Client: A tryptophan sits in the mostly helical site on my target, a coiled coil domain-containing protein from Bdellovibrio.

The target is: MKQILLSILLCFSLTAFATTKEEVQQKTSEAASAAAEYSKEQKEQFQKDMDAKLSSLKQEIADLKKSASEKTGEAQKEMKEKIKSLEAQQAELKKDLARLKKSSGKAWTEMKAGMSKAWDVLSQSYAKAKEEFKESK

The starting nanobody is: EVQLVESGGGLVQPGRSLTLSCAASGFAFFMGISGWYRQAPGKQRELVAAIDNGRTKYADSVKGRFTISRDNAKNSIYLQMNSLRPEDTALYYCAADFYFFSGGYDYWGQGTQVTVSS

Predicted complex (target, then binder):
Amino acid sequence: MKQILLSILLCFSLTAFATTKEEVQQKTSEAASAAAEYSKEQKEQFQKDMDAKLSSLKQEIADLKKSASEKTGEAQKEMKEKIKSLEAQQAELKKDLARLKKSSGKAWTEMKAGMSKAWDVLSQSYAKAKEEFKESK
Amino acid sequence: EVQLVESGGGLVQPGRSLTLSCAASGFAFFMGISGWYRQAPGKQRELVAAIDNGRTKYADSVKGRFTISRDNAKNSIYLQMNSLRPEDTALYYCAADFYFFSGGYDYWGQGTQVTVSS
Repeated sequence: MKQILLSILLCFSLTAFATTKEEVQQKTSEAASAAAEYSKEQKEQFQKDMDAKLSSLKQEIADLKKSASEKTGEAQKEMKEKIKSLEAQQAELKKDLARLKKSSGKAWTEMKAGMSKAWDVLSQSYAKAKEEFKESK
Repeated sequence: EVQLVESGGGLVQPGRSLTLSCAASGFAFFMGISGWYRQAPGKQRELVAAIDNGRTKYADSVKGRFTISRDNAKNSIYLQMNSLRPEDTALYYCAADFYFFSGGYDYWGQGTQVTVSS
């Protein structure tokens, strides 16, 4: 439990905002005896933040989809395929968030870690697609 | 690949204003947390301001004088710096991260110098 806290997060000083690694590691070390896992407040804040980010992404993908409908030919086909993939990933993460909200303990921590990695991948895929779309005619 | 590019630094007199800009490629600011850090000569790098989901955080030394903002259409963040003091002299870095509670920022710009002097 102490090693999990040292490798993950500060339990009682964290908000929705990320802090530097040094601050997280220092606070986690200082709080290790008091907090063996994520607090209720930390879990709720992550879930709220992820809900908000998933909703924003859904809207951004919808905007890309609208813009793609204004293209023709191979460019439109390629964009539609990328958009469909982004939609599927966003929808899967939304389902994962619903499951996360019903979980606790070690399962919650493991699911959060998996979701964070999937979010990173999705975030980069979205950014790349938007850049490529901006360059397409 | 993620790239963050700062601009807007310079030499200004005390009491004046500057706006710093950071544009991202390979990273969408709305999908993560981002902010500004600064490092003065002989000091450790410190947080100046951060933004996530419209929520903001500021170092005590800059509250009321500095404002962080984000423009999703331009995929950029900004730092409006008002009432600049000599103590604000530093190299200012843009930083960003995808992970909540990941223990730090994975992406950094090269920095832009702000010098406040008479």

Consultant: That is target W119, which binder M31 contacts. Every structure and binding effect here is computed rather than measured. Numbering is sequential along each chain, not an antibody scheme. Mutated residues are the binder's, and their partners are the target's.

Client: What does F30V/S34A/F98Y do? In CDR1, F30 lies against S56, L57, E60 and Y126, and S34 has no steady partner. In CDR3, F98 covers D120, S123 and Q124.

Consultant: This mutant is predicted to bind more tightly and becomes the template for further mutations. V30 keeps only E60, A34 stays free, and Y98 keeps the same partners. Its hydroxyl may suit that polar patch, but the pose shifts and loses hydrogen bonds, so the contacts don't explain the gain.

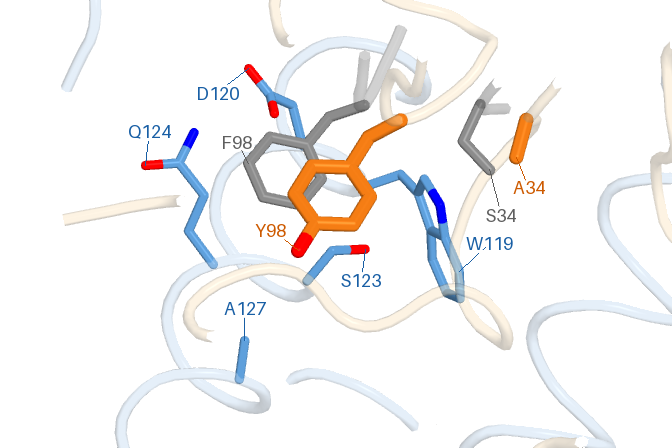
F98Y and S34A with target D120, S123 and Q124, showing old side chains in gray, new ones in orange and the target in blue. Dashes in these pictures mark polar contacts in a single prediction; the text counts only contacts that most of the models share.

Client: And I33E/K57N? I33 has no steady contact, while K57 in CDR2 rests on F17.

Consultant: Predicted affinity is about the same, so the template stays. E33 grazes K53 and N57 leaves F17, suggesting that contact is dispensable.

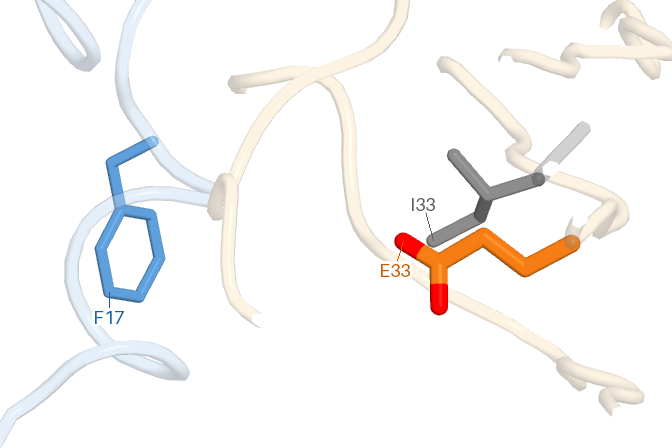
I33E with target F17.

Client: What about A28L/A50L/Y98H? A28 touches Y126, A50 touches F17, and Y98 covers the polar patch.

Consultant: It is predicted to bind far more weakly, with no reliable pose. The leucines may crowd their partners, or histidine may cover the patch poorly.

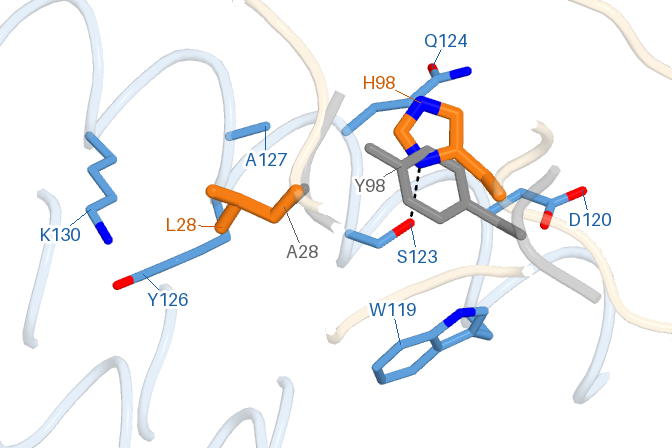
Y98H and A28L with target D120, Q124 and Y126.

Client: How does T56I/Y98H/F100L fare? T56 brushes F17, Y98 sits on its patch, and F100 has no steady contact in this template.

Consultant: Predicted affinity is far lower, and no convincing complex forms. Y98H is a shared suspect, though it is not isolated.

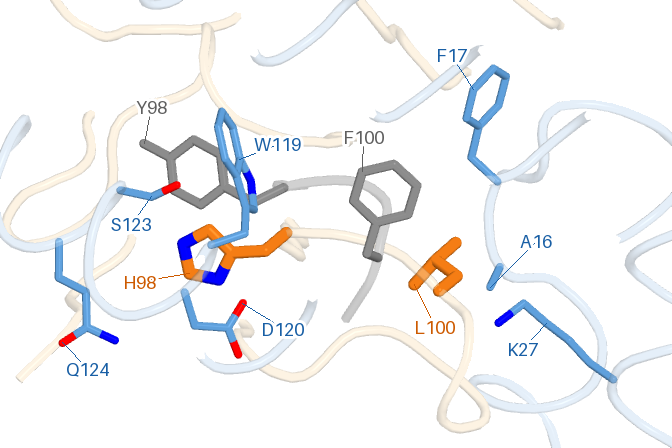
Y98H and F100L with target F17, D120 and Q124.

Client: Take M31E/F100H. F100 is free, while M31 nestles among L57, W119, S123 and Y126, with a backbone hydrogen bond to W119.

Consultant: Binding is predicted to be far weaker, without a dependable pose. Burying glutamate's charge in that largely hydrophobic pocket is probably costly.

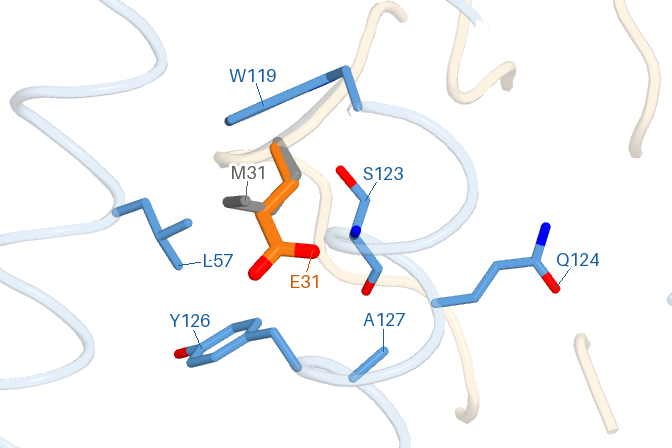
M31E, laid onto the template's pose, with target L57, W119 and Y126.

Client: And I33W/D52N/Y98H? I33 is free, Y98 covers its patch, and D52 forms a salt bridge with K53 near the like-charged D49.

Consultant: Predicted affinity drops sharply, and the pose is uncertain. Lost charge, added bulk or the histidine could each be responsible.

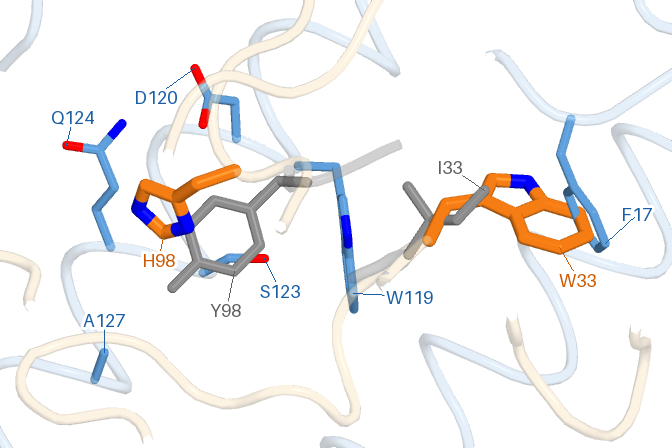
Y98H and I33W, laid onto the template's pose, with target F17, D120 and Q124.

Client: What happens with F27L/Y98V? F27 grazes A127, and Y98 spans D120, S123 and Q124.

Consultant: The mutant is predicted to bind far more weakly and cannot be placed reliably. Valine may be too short to replace the ring, though F27L could contribute.

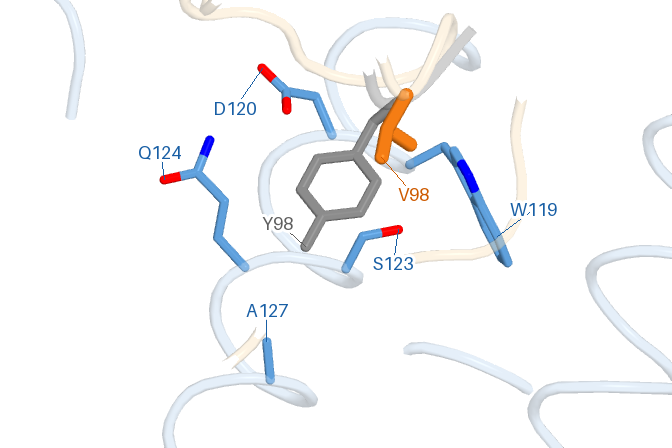
Y98V with target D120, S123 and Q124.

Client: How about M31F/K57N? M31 fills the W119 pocket, and K57 meets F17.

Consultant: Predicted affinity is far lower, with no trustworthy pose. K57N is tolerated alongside I33E, so the likelier cause is a rigid ring fitting the pocket badly.

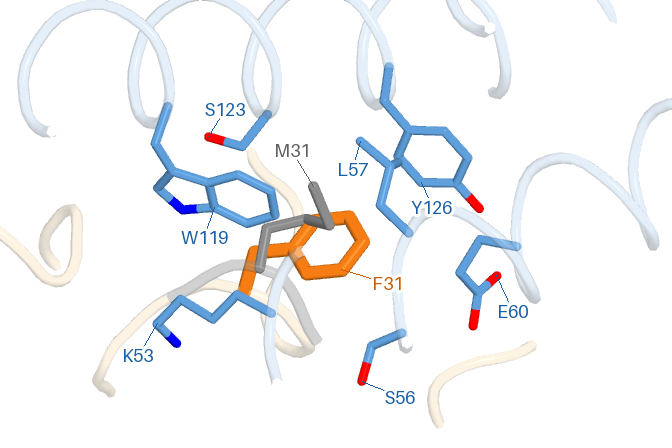
M31F with target L57, W119 and Y126.

Client: And Y98W/G104R? Y98 lies on the polar patch, and G104 has no steady partner.

Consultant: Much weaker binding is predicted. W98 keeps the patch and reaches A127, while R104 finds no partner. Either larger side chain might force the accompanying shift in pose.

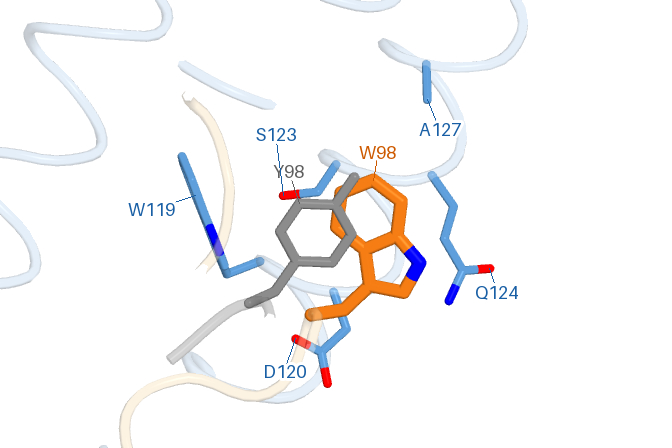
Y98W with target D120, Q124 and A127.

Client: What does V30F/Y105V give? V30 touches only E60, and Y105 in CDR3 is free.

Consultant: Predicted affinity is lower. F30 regains its original partners plus a backbone hydrogen bond to K53, while V105 and binder Y37 meet F17 in a shifted pose. These added contacts don't explain the loss.

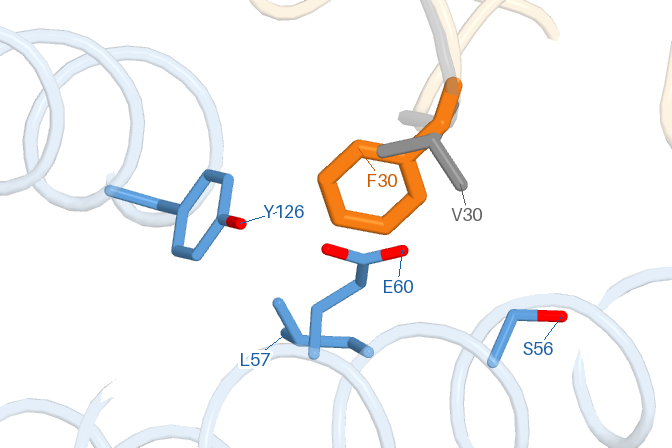
V30F with target S56, L57, E60 and Y126.

Client: Consider D52S/D97N. D52 pairs with K53, and D97 in CDR3 has no steady contact.

Consultant: It is predicted to bind more weakly. The pose moves, S52 hardly reaches K53, and N97 stays free. Losing the salt bridge is the likely cost.

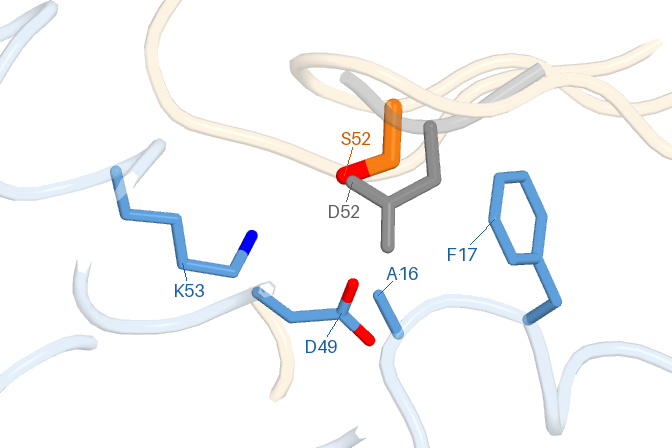
D52S with target D49 and K53.

Client: And F27L/G32S in CDR1? F27 brushes A127, and G32 brushes K53.

Consultant: Predicted affinity falls steeply. Both light contacts persist, and binder Y99 gains a hydrogen bond to D120 as the pose shifts. The contacts offer no explanation, but these residues may shape the loop.

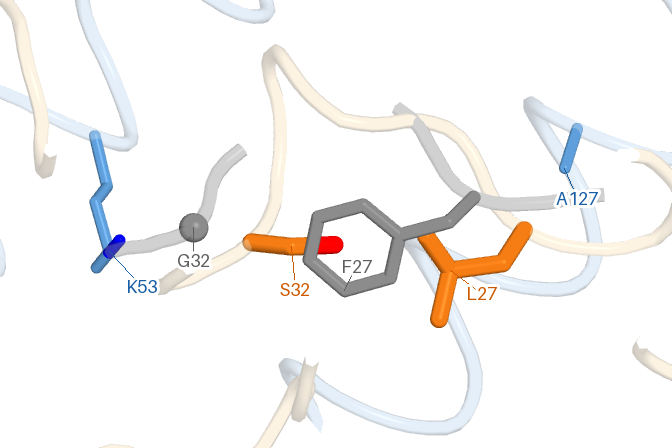
F27L and G32S with target K53 and A127.

Client: What about M31L/F101D? M31 occupies the W119 pocket, and F101 in CDR3 leans on D120.

Consultant: This mutant is predicted to bind far more tightly and becomes the template. In a shifted pose, L31 keeps the pocket and adds S56, both L31 and binder G32 make backbone hydrogen bonds to K53, and D101 forms a salt bridge with K112. Leucine's branched shape, the new charge pair or both may account for it.

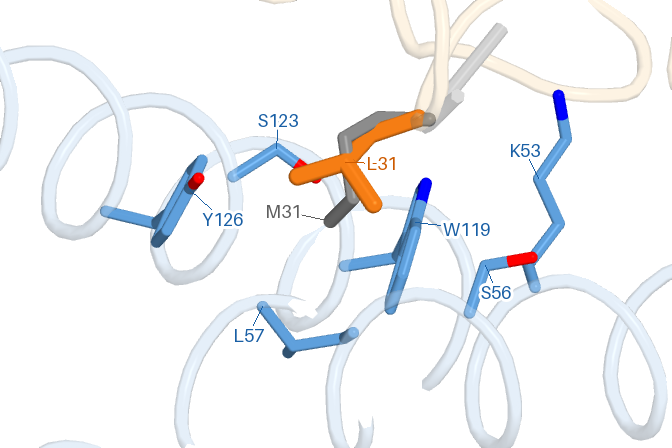
M31L with target K53, S56, L57, W119 and Y126.

Client: How does Y98I/Y99Q compare? Y98 covers its patch, and Y99 rests on S116.

Consultant: Its predicted affinity is far lower. I98 keeps only Q124, Q99 moves to D120, and binder L31 and G32 lose their backbone bonds to W119 and K53, respectively. The rings may hold a pose that CDR1 depends on.

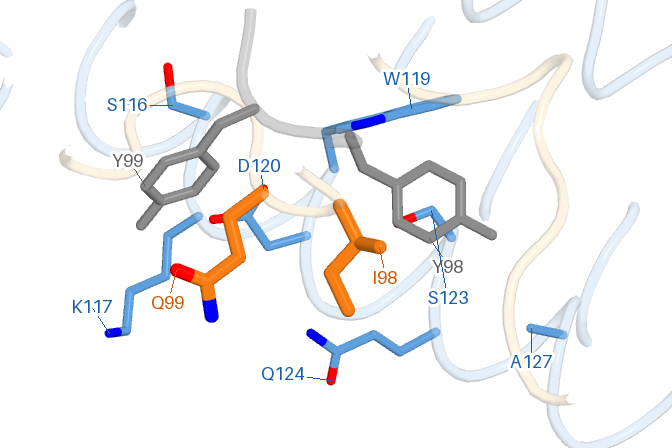
Y98I and Y99Q with target S116, D120 and Q124.

Client: And A28V/D97N? A28 touches Y126, while D97 now pairs with K2 but sits near the like-charged D120.

Consultant: Predicted affinity is higher, and both mutations are kept. The pose shifts, V28 reaches A127 as well as Y126, N97 has no steady partner, and binder L31 loses its bond to K53. Extra hydrophobic contact or relief of repulsion could explain the gain.

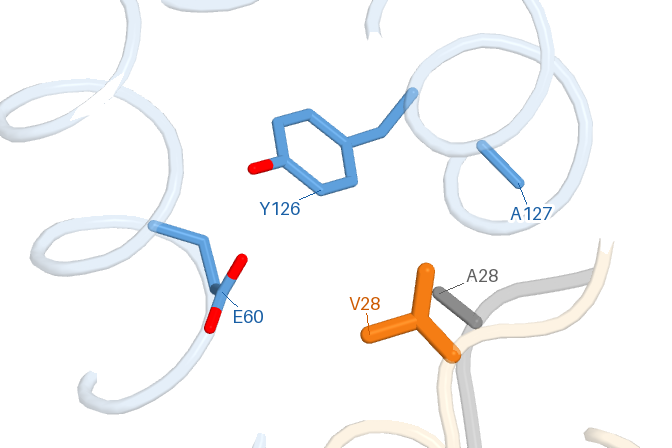
A28V with target Y126 and A127.

Client: Which design is best overall?

Consultant: The one carrying A28V/F30V/M31L/S34A/D97N/F98Y/F101D, which has a confidently modelled interface and is predicted to bind far more tightly than the start.

Its sequence is: EVQLVESGGGLVQPGRSLTLSCAASGFVFVLGIAGWYRQAPGKQRELVAAIDNGRTKYADSVKGRFTISRDNAKNSIYLQMNSLRPEDTALYYCAANYYFDSGGYDYWGQGTQVTVSS

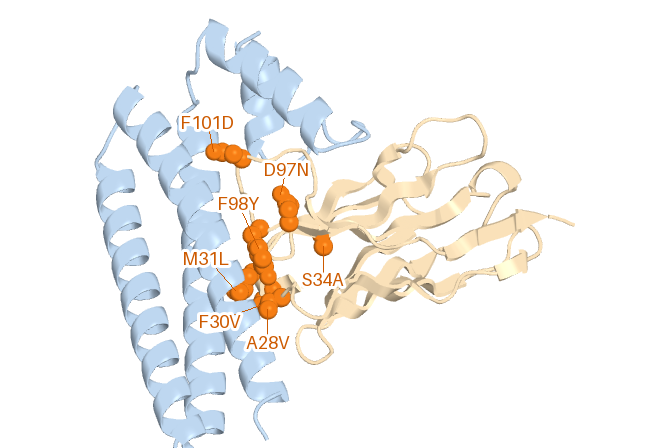
The final complex, with the target pale blue, the binder pale orange and side chains that differ from the start as orange spheres.

Client: So what does this target want from a binder?

Consultant: In CDR1, the predictions favor an aliphatic side chain, such as leucine, at 31 against target L57, W119 and Y126, with valines at 28 and 30. In CDR2, they favor aspartate at 52 for target K53, while binder N53 and R55 engage target D49. In CDR3, they favor tyrosines at 98 and 99 along target D120, S123 and Q124, and phenylalanine at 100 against target F46, M50 and W119. Aspartate at 101 is less certain, since its salt bridge is absent from the final model.

They disfavor glutamate or phenylalanine at 31, removing the charge at 52, replacing tyrosine at 98 with histidine, tryptophan or an aliphatic residue, and altering 27 and 32 together. Every mutant combines changes, so each preference remains an inference.